Engineer: The target is the phosphocarrier protein HPr from Planctomycetaceae: MLRRQVTVNMVEGLHVRPISMIVEVVNDNGCFVQIRYGNKQVEANSQLNLMLLAAPQGSELELLAEGEGAEQVLDHLENLFLTNFEVEGTTESEQVI

The starting binder is a nanobody: QVQLQESGGGLVQAGGSLRLSCVASGRGFIINDLVWFRQAPGKERKFVAAIDGDYKTFAESVKGRFTISRDNAKNTVHLQMNSLKPEDTAVYYCHSVDYEVPEHYWGKGTQVTVSS

A model of the two together, with the target as the first chain:
């Protein structure tokens, strides 16, 4: 089981849009992913389970993944947390002068 | 202080429509994000649909049949359910989170029964 530490930096906390993006990433890859917050540990393929975390801004979460593609899923999820679930605006077209 | 109340459930024939409402009371709380769940007898609550600002998302089983909207003036979220099927039969709950407390708010549920 691979593990990663992430922080909730969104001012709204872990609200509906970030949760839906997590569920989509997890379901698109099909590996087993869980998120831990304090005494709660839930499967990350469920909108309901992730909403139940109620993680506000500043929360420290642990991502856990197992199975084929687990490292790539954790890399993707970690990047989403680092970028506050915002679409990266630094595409190849933005770097062309 | 925040209370959520669902309404609009009832008995309907398959292929029919219902419109559910979730009203938040407690004037200090404005619905930002809201999730609809449903629970069939003997089963766990399952995600149905959610709204977060202008962002909307739906479970695969209801895509194209259900729509979700909000009326900020009334602090209300609506779930329009069309082309209803017997498998949509459940108690429907709305849910929101106040992250400052933090606190989960659940409505008491409204029964939707779809007959063949």
């Amino acid at each position: 089981m691979l593990r990663r530490q992430v922080t909730v930096n969104m001012v709204e906390g872990l609200h509906v849009r970030p949760i839906s993006m997590i569920v989509e990433v997890v379901n698109d890859n099909g590996c087993f992913v869980q998120i831990r917050y304090g005494n709660k540990q839930v499967e990350a393929n469920s909108q309901l389970n992730l909403m139940l975390l109620a993680a506000p801004q500043g929360s420290e979460l642990e991502l856990l993944a197992e199975g084929e593609g687990a490292e790539q899923v954790l890399d993707h999820l970690e990047n989403l947390f680092l970028t506050n679930f915002e679409v990266e605006g630094t595409t190849e077209s933005e770097q062309v002068i | 202080q925040v209370q959520l109340q669902e309404s609009g459930g009832g008995l309907v024939q398959a292929g029919g429509s219902l419109r559910l409402s979730c009203v938040a009371s407690g004037r200090g709380f404005i619905i930002n994000d809201l999730v609809w769940f449903r629970q069939a007898p003997g089963k766990e609550r399952k995600f149905v649909a959610a709204i977060d600002g202008d962002y909307k998302t739906f479970a695969e089983s209801v895509k194209g049949r259900f729509t979700i909207s909000r009326d900020n003036a009334k602090n209300t979220v609506h779930l329009q359910m069309n082309s209803l099927k017997p498998e949509d039969t459940a108690v429907y709950y709305c849910h929101s989170v106040d992250y400052e407390v933090p606190e989960h708010y659940w409505g008491k549920g409204t029964q939707v029964t779809v007959s063949s």

How does it sit?

Analyst: Every structure and outcome here is computed, and none is measured. Numbering runs sequentially along each chain, with no antibody scheme. Binder D33 hydrogen-bonds to the backbone of target V16, while binder D52 bonds to H15 and the backbone of V16 and R17. Framework residues F37, F47 and W106 cover the target's Q47 and L48, and CDR3 reaches its L14, M51, L52 and A54.

Engineer: Take the best design so far as the parent sequence each time. Is binder mutation Y99F good or bad for binding?

Analyst: Neither, as predicted, so Y99 stays. This CDR3 residue loses its hydrogen bond to the backbone of target L14, but the phenylalanine lies against L14, H15, A54, A55 and P56. Ring packing may make up for the missing hydroxyl.

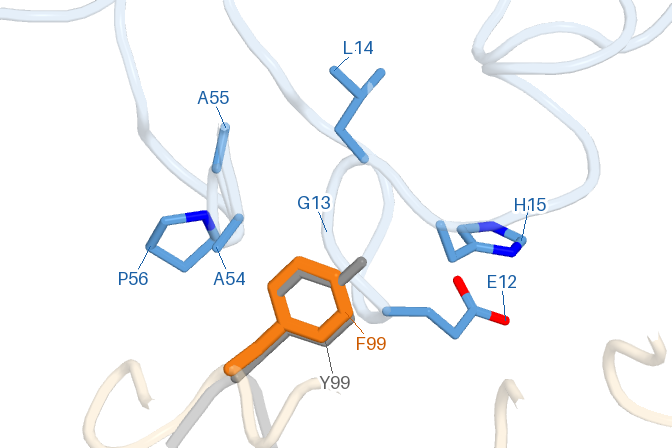
Y99F beside target L14, H15, A54 and P56, with the old side chain gray, the new one orange and target residues blue. These views use one predicted model apiece and draw its polar contacts as dashes; only those that persist from model to model count as bonds in the text.

Engineer: How would you characterise the impact of H104N on the bound state?

Analyst: It is predicted to be stabilised, and this mutant becomes the parent sequence. Asparagine keeps the hydrogen bond to target L52's backbone and gives up contact with A54. Binder Y99, P102 and W106 gain contacts with G13, P56 and L52 respectively, so the smaller side chain may let CDR3 settle closer.

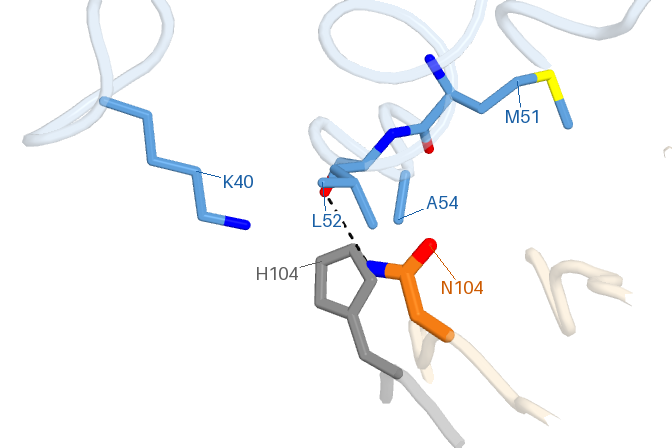
H104N with target M51, L52 and A54.

Engineer: True or false: D33W would favor binding.

Analyst: False; it is predicted to disfavor binding strongly. Tryptophan in CDR1 touches target H15, V16 and M51 but loses the hydrogen bond to V16's backbone. Binder N104's bond to L52 and Y99's packing against L14 also go, suggesting that the bulky ring disturbs the wider fit.

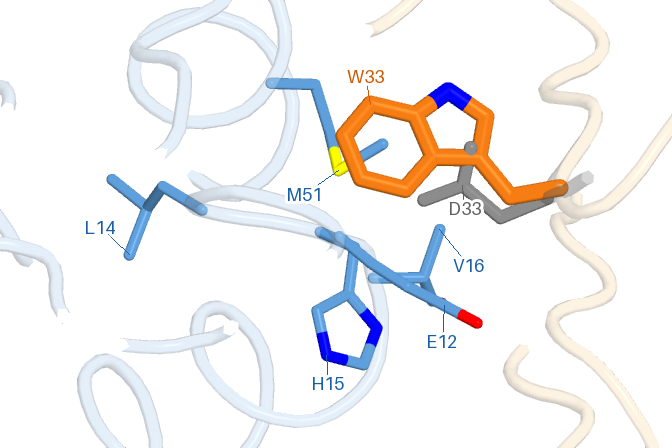
D33W with target H15, V16 and M51.

Engineer: Would the binder bind better or worse after Y55M and T57F together?

Analyst: Better, by prediction, and both are carried forward. In CDR2, F57 takes over the target V16, R17 and S20 surface that Y55 covered, and also reaches Q95 and I97; threonine only grazed this area. M55 rests on R17 and Q95. Binder K56 gains backbone hydrogen bonds with S93 and Q95, apparently pairing CDR2 with the target's C-terminal strand. Neither mutation can take the credit alone.

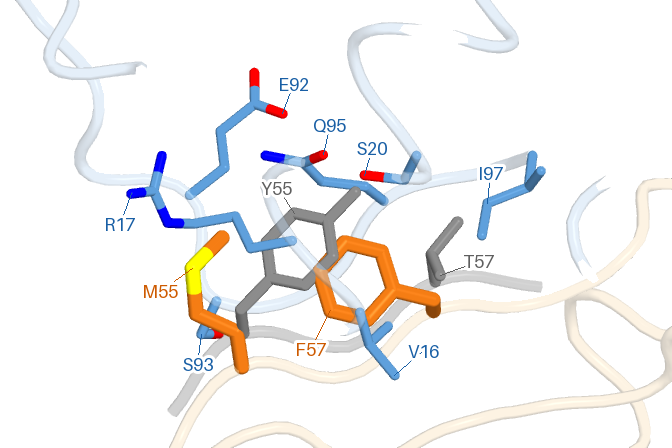
Y55M and T57F with target V16, R17, S20, Q95 and I97.

Engineer: Are K56N and A59L together good or bad?

Analyst: Very bad for predicted binding. N56 keeps the backbone bonds but no longer lies against target E94, whose negative charge may suit lysine. Position 59 only brushes the target's tail with either side chain. I can't separate the two effects.

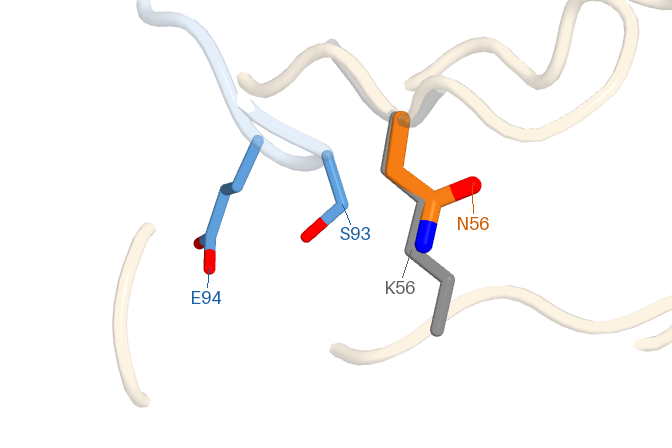
K56N with target S93 and E94.

Engineer: What do D33I and F58V do to the bound state?

Analyst: The prediction is heavy destabilisation, with no reliable placement of the binder. Isoleucine cannot make D33's side-chain hydrogen bond. Valine shrinks F58, which in the parent sequence lies on target E94 and pairs through its backbone with Q95 and I97. Either change could be responsible.

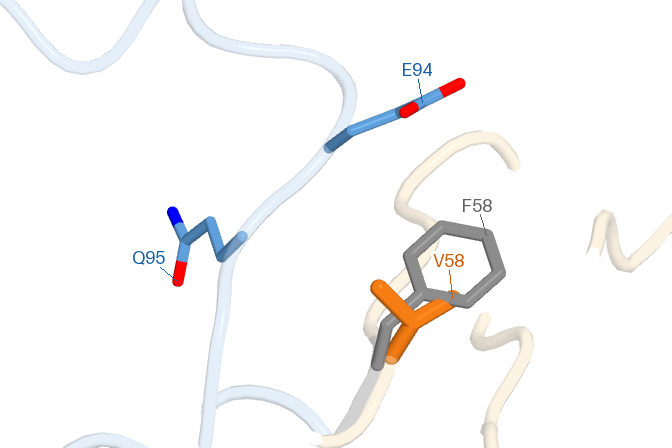
F58V, laid onto the earlier design's pose, with target E94 and Q95.

Engineer: True or false: D33V with F57L would favor binding.

Analyst: False; predicted binding is far worse, and again the pose is uncertain. Valine removes the carboxylate that bonds to target V16, and leucine replaces the ring bridging that helix and the C-terminal strand. Their shares of the loss are unknown.

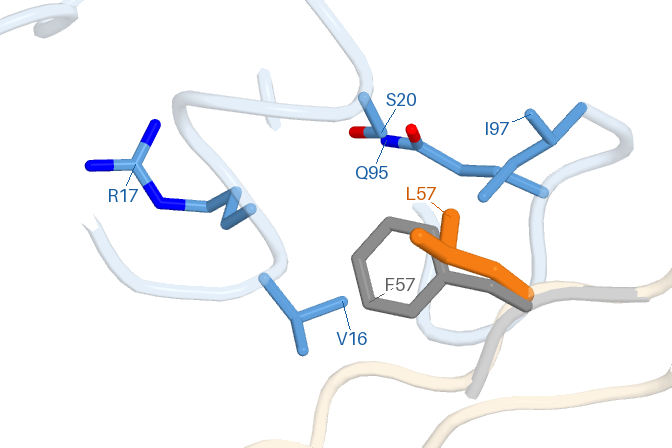
F57L, laid onto the earlier design's pose, with target V16, R17, S20, Q95 and I97.

Engineer: Better or worse after N104Y?

Analyst: Much worse in the prediction, which finds no dependable pose. Asparagine's bond to the backbone of target L52 probably needs a compact side chain. That would fit asparagine beating histidine, and the still larger tyrosine faring so poorly.

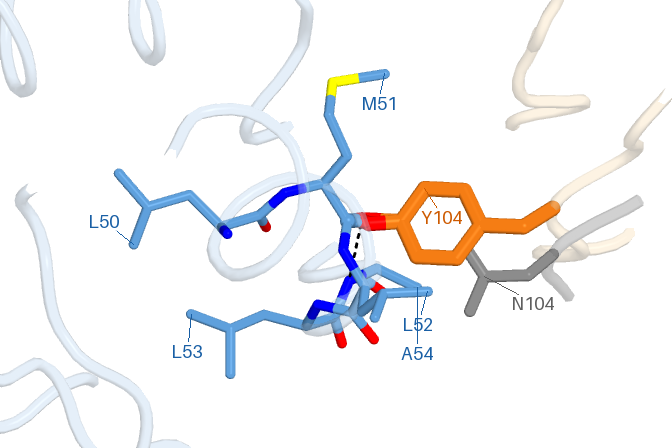
N104Y with target M51, L52, L53 and A54.

Engineer: Is M55K good or bad?

Analyst: Bad, according to the prediction. Lysine gains a hydrogen bond to target E92's backbone but abandons methionine's contacts with R17 and Q95. A positive charge may be unwelcome beside R17, and the new bond seems not to repay the lost packing.

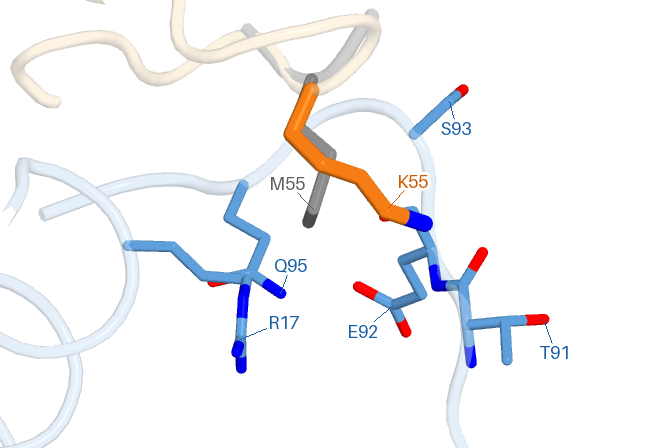
M55K with target R17, E92 and Q95.

Engineer: How does V97G affect the bound state?

Analyst: It is predicted to be greatly destabilised, leaving no trustworthy pose. Binder V97 sits against target A54. Glycine removes that hydrophobic side chain and may also loosen CDR3, which could explain so large an effect from so small a contact.

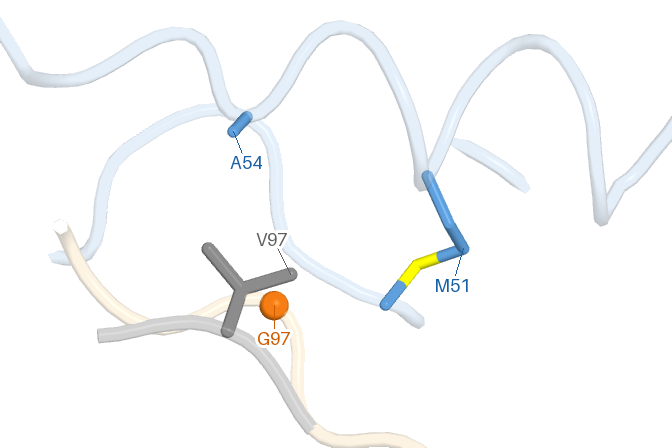
V97G, laid onto the earlier design's pose, with target M51 and A54.

Engineer: True or false: F57Q with F58Y would favor binding.

Analyst: False; the pair is predicted to disfavor it sharply. Q57 hydrogen-bonds to target S20 and still touches Q95, but leaves V16, R17 and I97. Y58 stays on E94 yet loses its backbone bond with I97. Binder M55 picks up V16 as A50 loses it. Reduced hydrophobic cover is a plausible cause, though neither mutation is isolated.

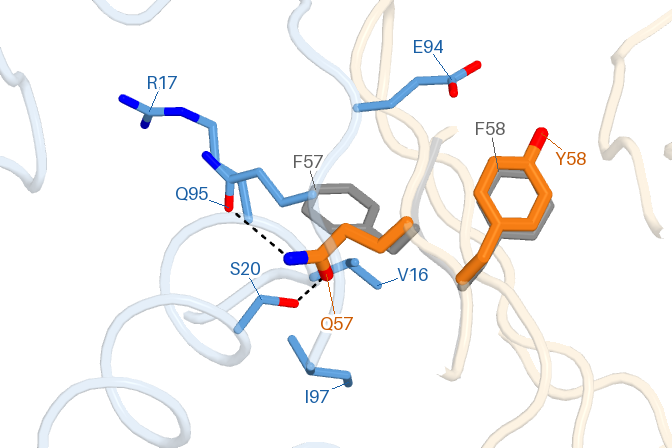
F57Q and F58Y with target V16, R17, S20, E94, Q95 and I97.

Engineer: Better or worse after F58H?

Analyst: Worse, going by the prediction. Histidine keeps both the contact with target E94 and the backbone bonds to Q95 and I97, so the contacts don't explain it. Its greater polarity may be the drawback.

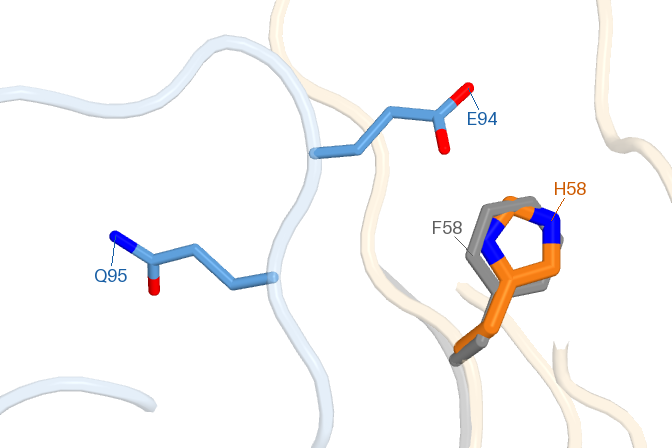
F58H with target E94 and Q95.

Engineer: Is D33E good or bad?

Analyst: Good for predicted binding, and it joins the parent sequence. Glutamate preserves the packing and hydrogen bond at target V16 and adds contact with H15. V16 begins a helix, where exposed backbone NH groups suit a carboxylate, and the longer side chain may reach more comfortably. Every mutant lacking an acid here fares badly, although the isoleucine and valine versions carry other mutations.

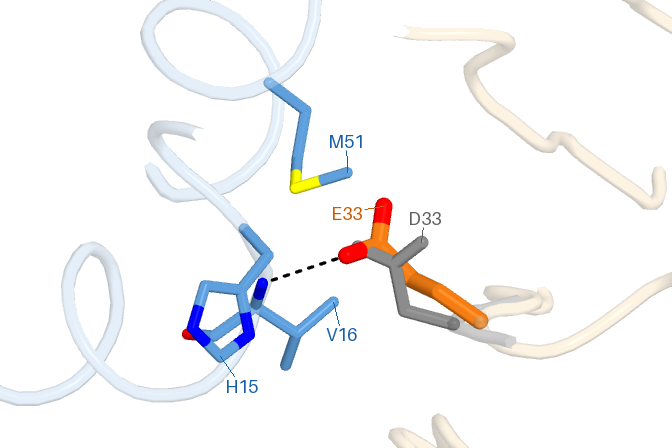
D33E with target H15, V16 and M51.

Engineer: What is the impact of F58L on the bound state?

Analyst: It is essentially unaltered in the prediction, so F58 stays. Leucine also lies on target E94 and keeps the backbone pairing with Q95 and I97. Set beside histidine, this suggests that hydrophobic bulk matters more here than a ring.

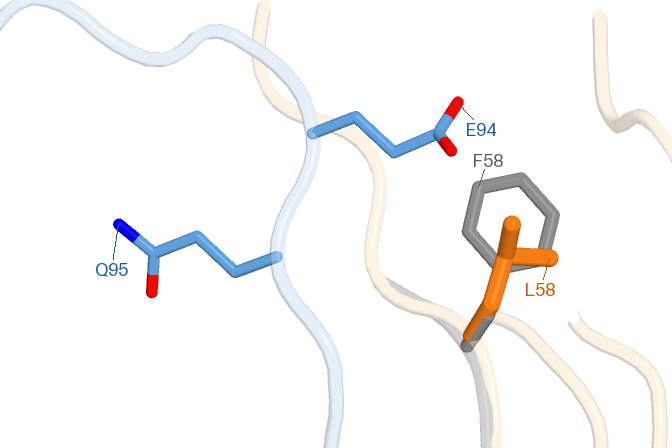
F58L with target E94 and Q95.

Engineer: True or false: Y99L would favor binding.

Analyst: False; expected binding falls steeply. Tyrosine spans the target loops at G13 to H15 and A54 to P56, and bonds to L14's backbone. Leucine touches only E12 and P56. Since phenylalanine is tolerated in the earlier mutant, the flat ring looks like the important feature.

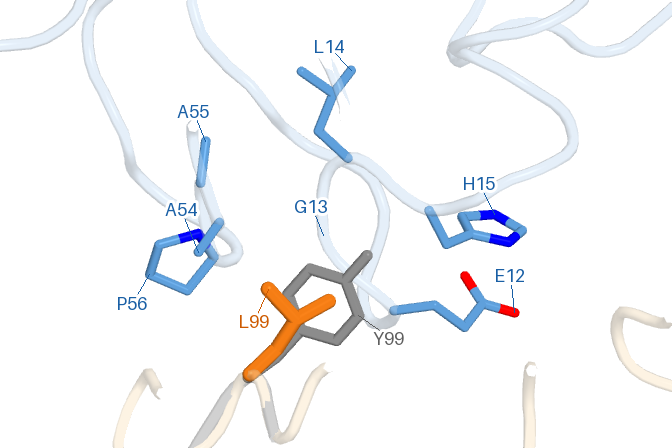
Y99L with target E12, G13, L14, H15, A54, A55 and P56.

Engineer: Better or worse after F58A?

Analyst: Far worse, as modelled. Position 58 no longer holds any consistent contact, even the backbone bonds to target Q95 and I97. A sizeable side chain against E94 seems to support that pairing, with leucine large enough and alanine too small.

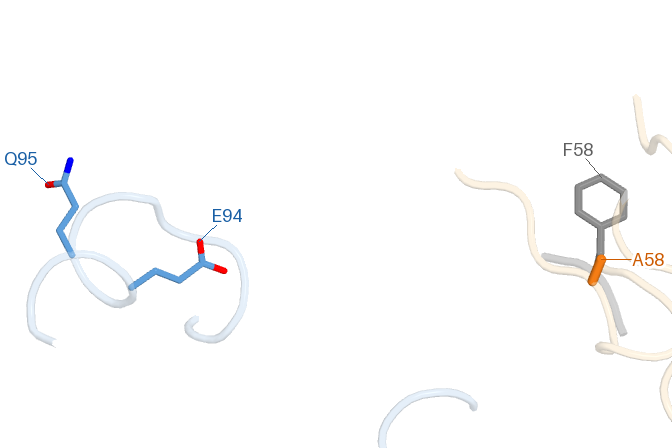
F58A with target E94 and Q95.

Engineer: Are F57D and P102G together good or bad?

Analyst: Very bad, the prediction says. D57 merely skims target S20, giving up the ring's broad coverage. G102 loses proline's contact with P56 and hardly meets A54. Binder F47, A50 and M55 also lose contacts with I97, V16 and Q95 respectively. A charge on a hydrophobic patch and a floppier CDR3 could each contribute.

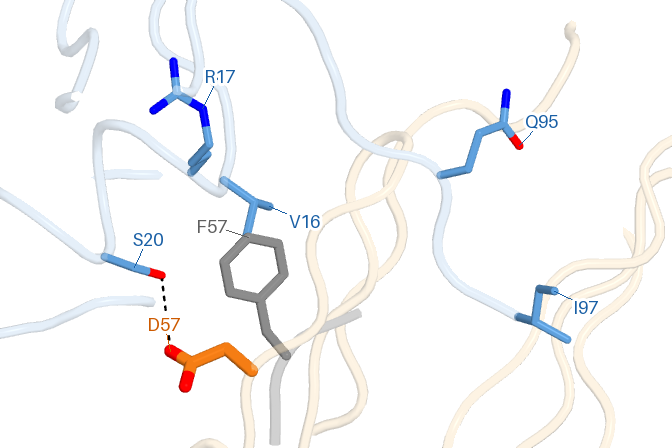
F57D with target V16, R17, S20, Q95 and I97.

Engineer: How would you characterise the impact of D54N?

Analyst: The modelled bound state is about as stable as before, and D54 stays. Either side chain makes only glancing contact with target S93, so the charge at this edge of CDR2 probably matters little.

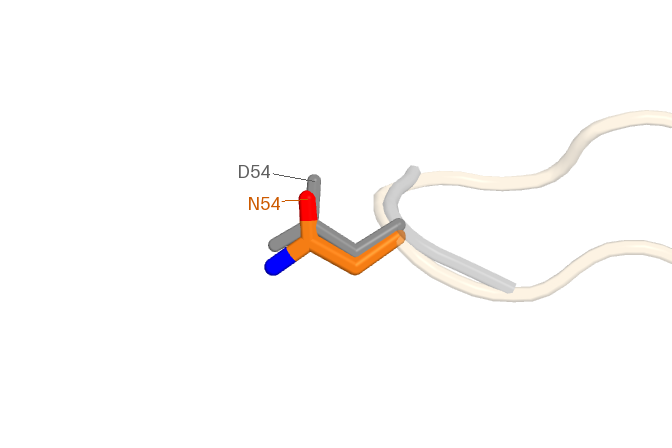
D54N, with no target residue close enough to be drawn.

Engineer: Which design is best overall?

Analyst: The one carrying D33E, Y55M, T57F and H104N. It has a confidently modelled interface and is predicted to bind far better than the start.

Its sequence is: QVQLQESGGGLVQAGGSLRLSCVASGRGFIINELVWFRQAPGKERKFVAAIDGDMKFFAESVKGRFTISRDNAKNTVHLQMNSLKPEDTAVYYCHSVDYEVPENYWGKGTQVTVSS

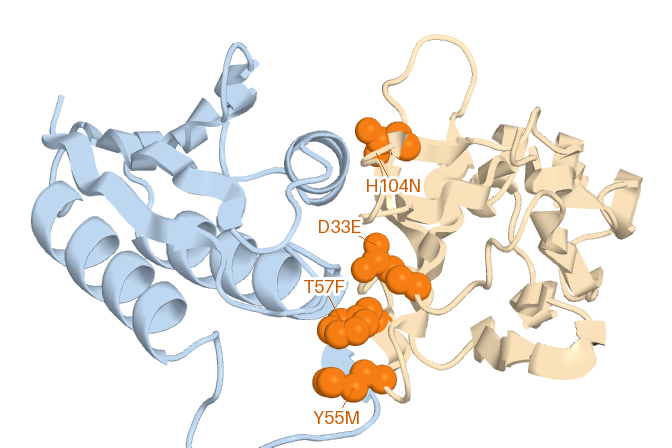
The whole final complex, with the target pale blue, the binder pale orange and side chains that differ from the start as orange spheres.

Engineer: What does this target want from a binder?

Analyst: The predictions favor acidic side chains where the target's helix begins, at H15 to R17: glutamate at binder position 33, alongside D52, which is never varied. They favor CDR2 pairing with the target's C-terminal strand, supported by phenylalanine or leucine at 58. The best design also has M55, K56 and an F57 that bridges helix and strand, though 56 and 57 only change alongside other positions.

In CDR3, they favor an aromatic ring at 99 between the target's loops, valine at 97 against A54, and compact, polar asparagine at 104 bonding to L52's backbone. Framework F37, F47 and W106 keep covering Q47 and L48.

They disfavor tryptophan at 33, lysine at 55, alanine or histidine at 58, glycine at 97, leucine at 99 and tyrosine at 104. Mutants that trade hydrophobic packing for a new hydrogen bond, at 55 or 57, are also predicted to bind worse.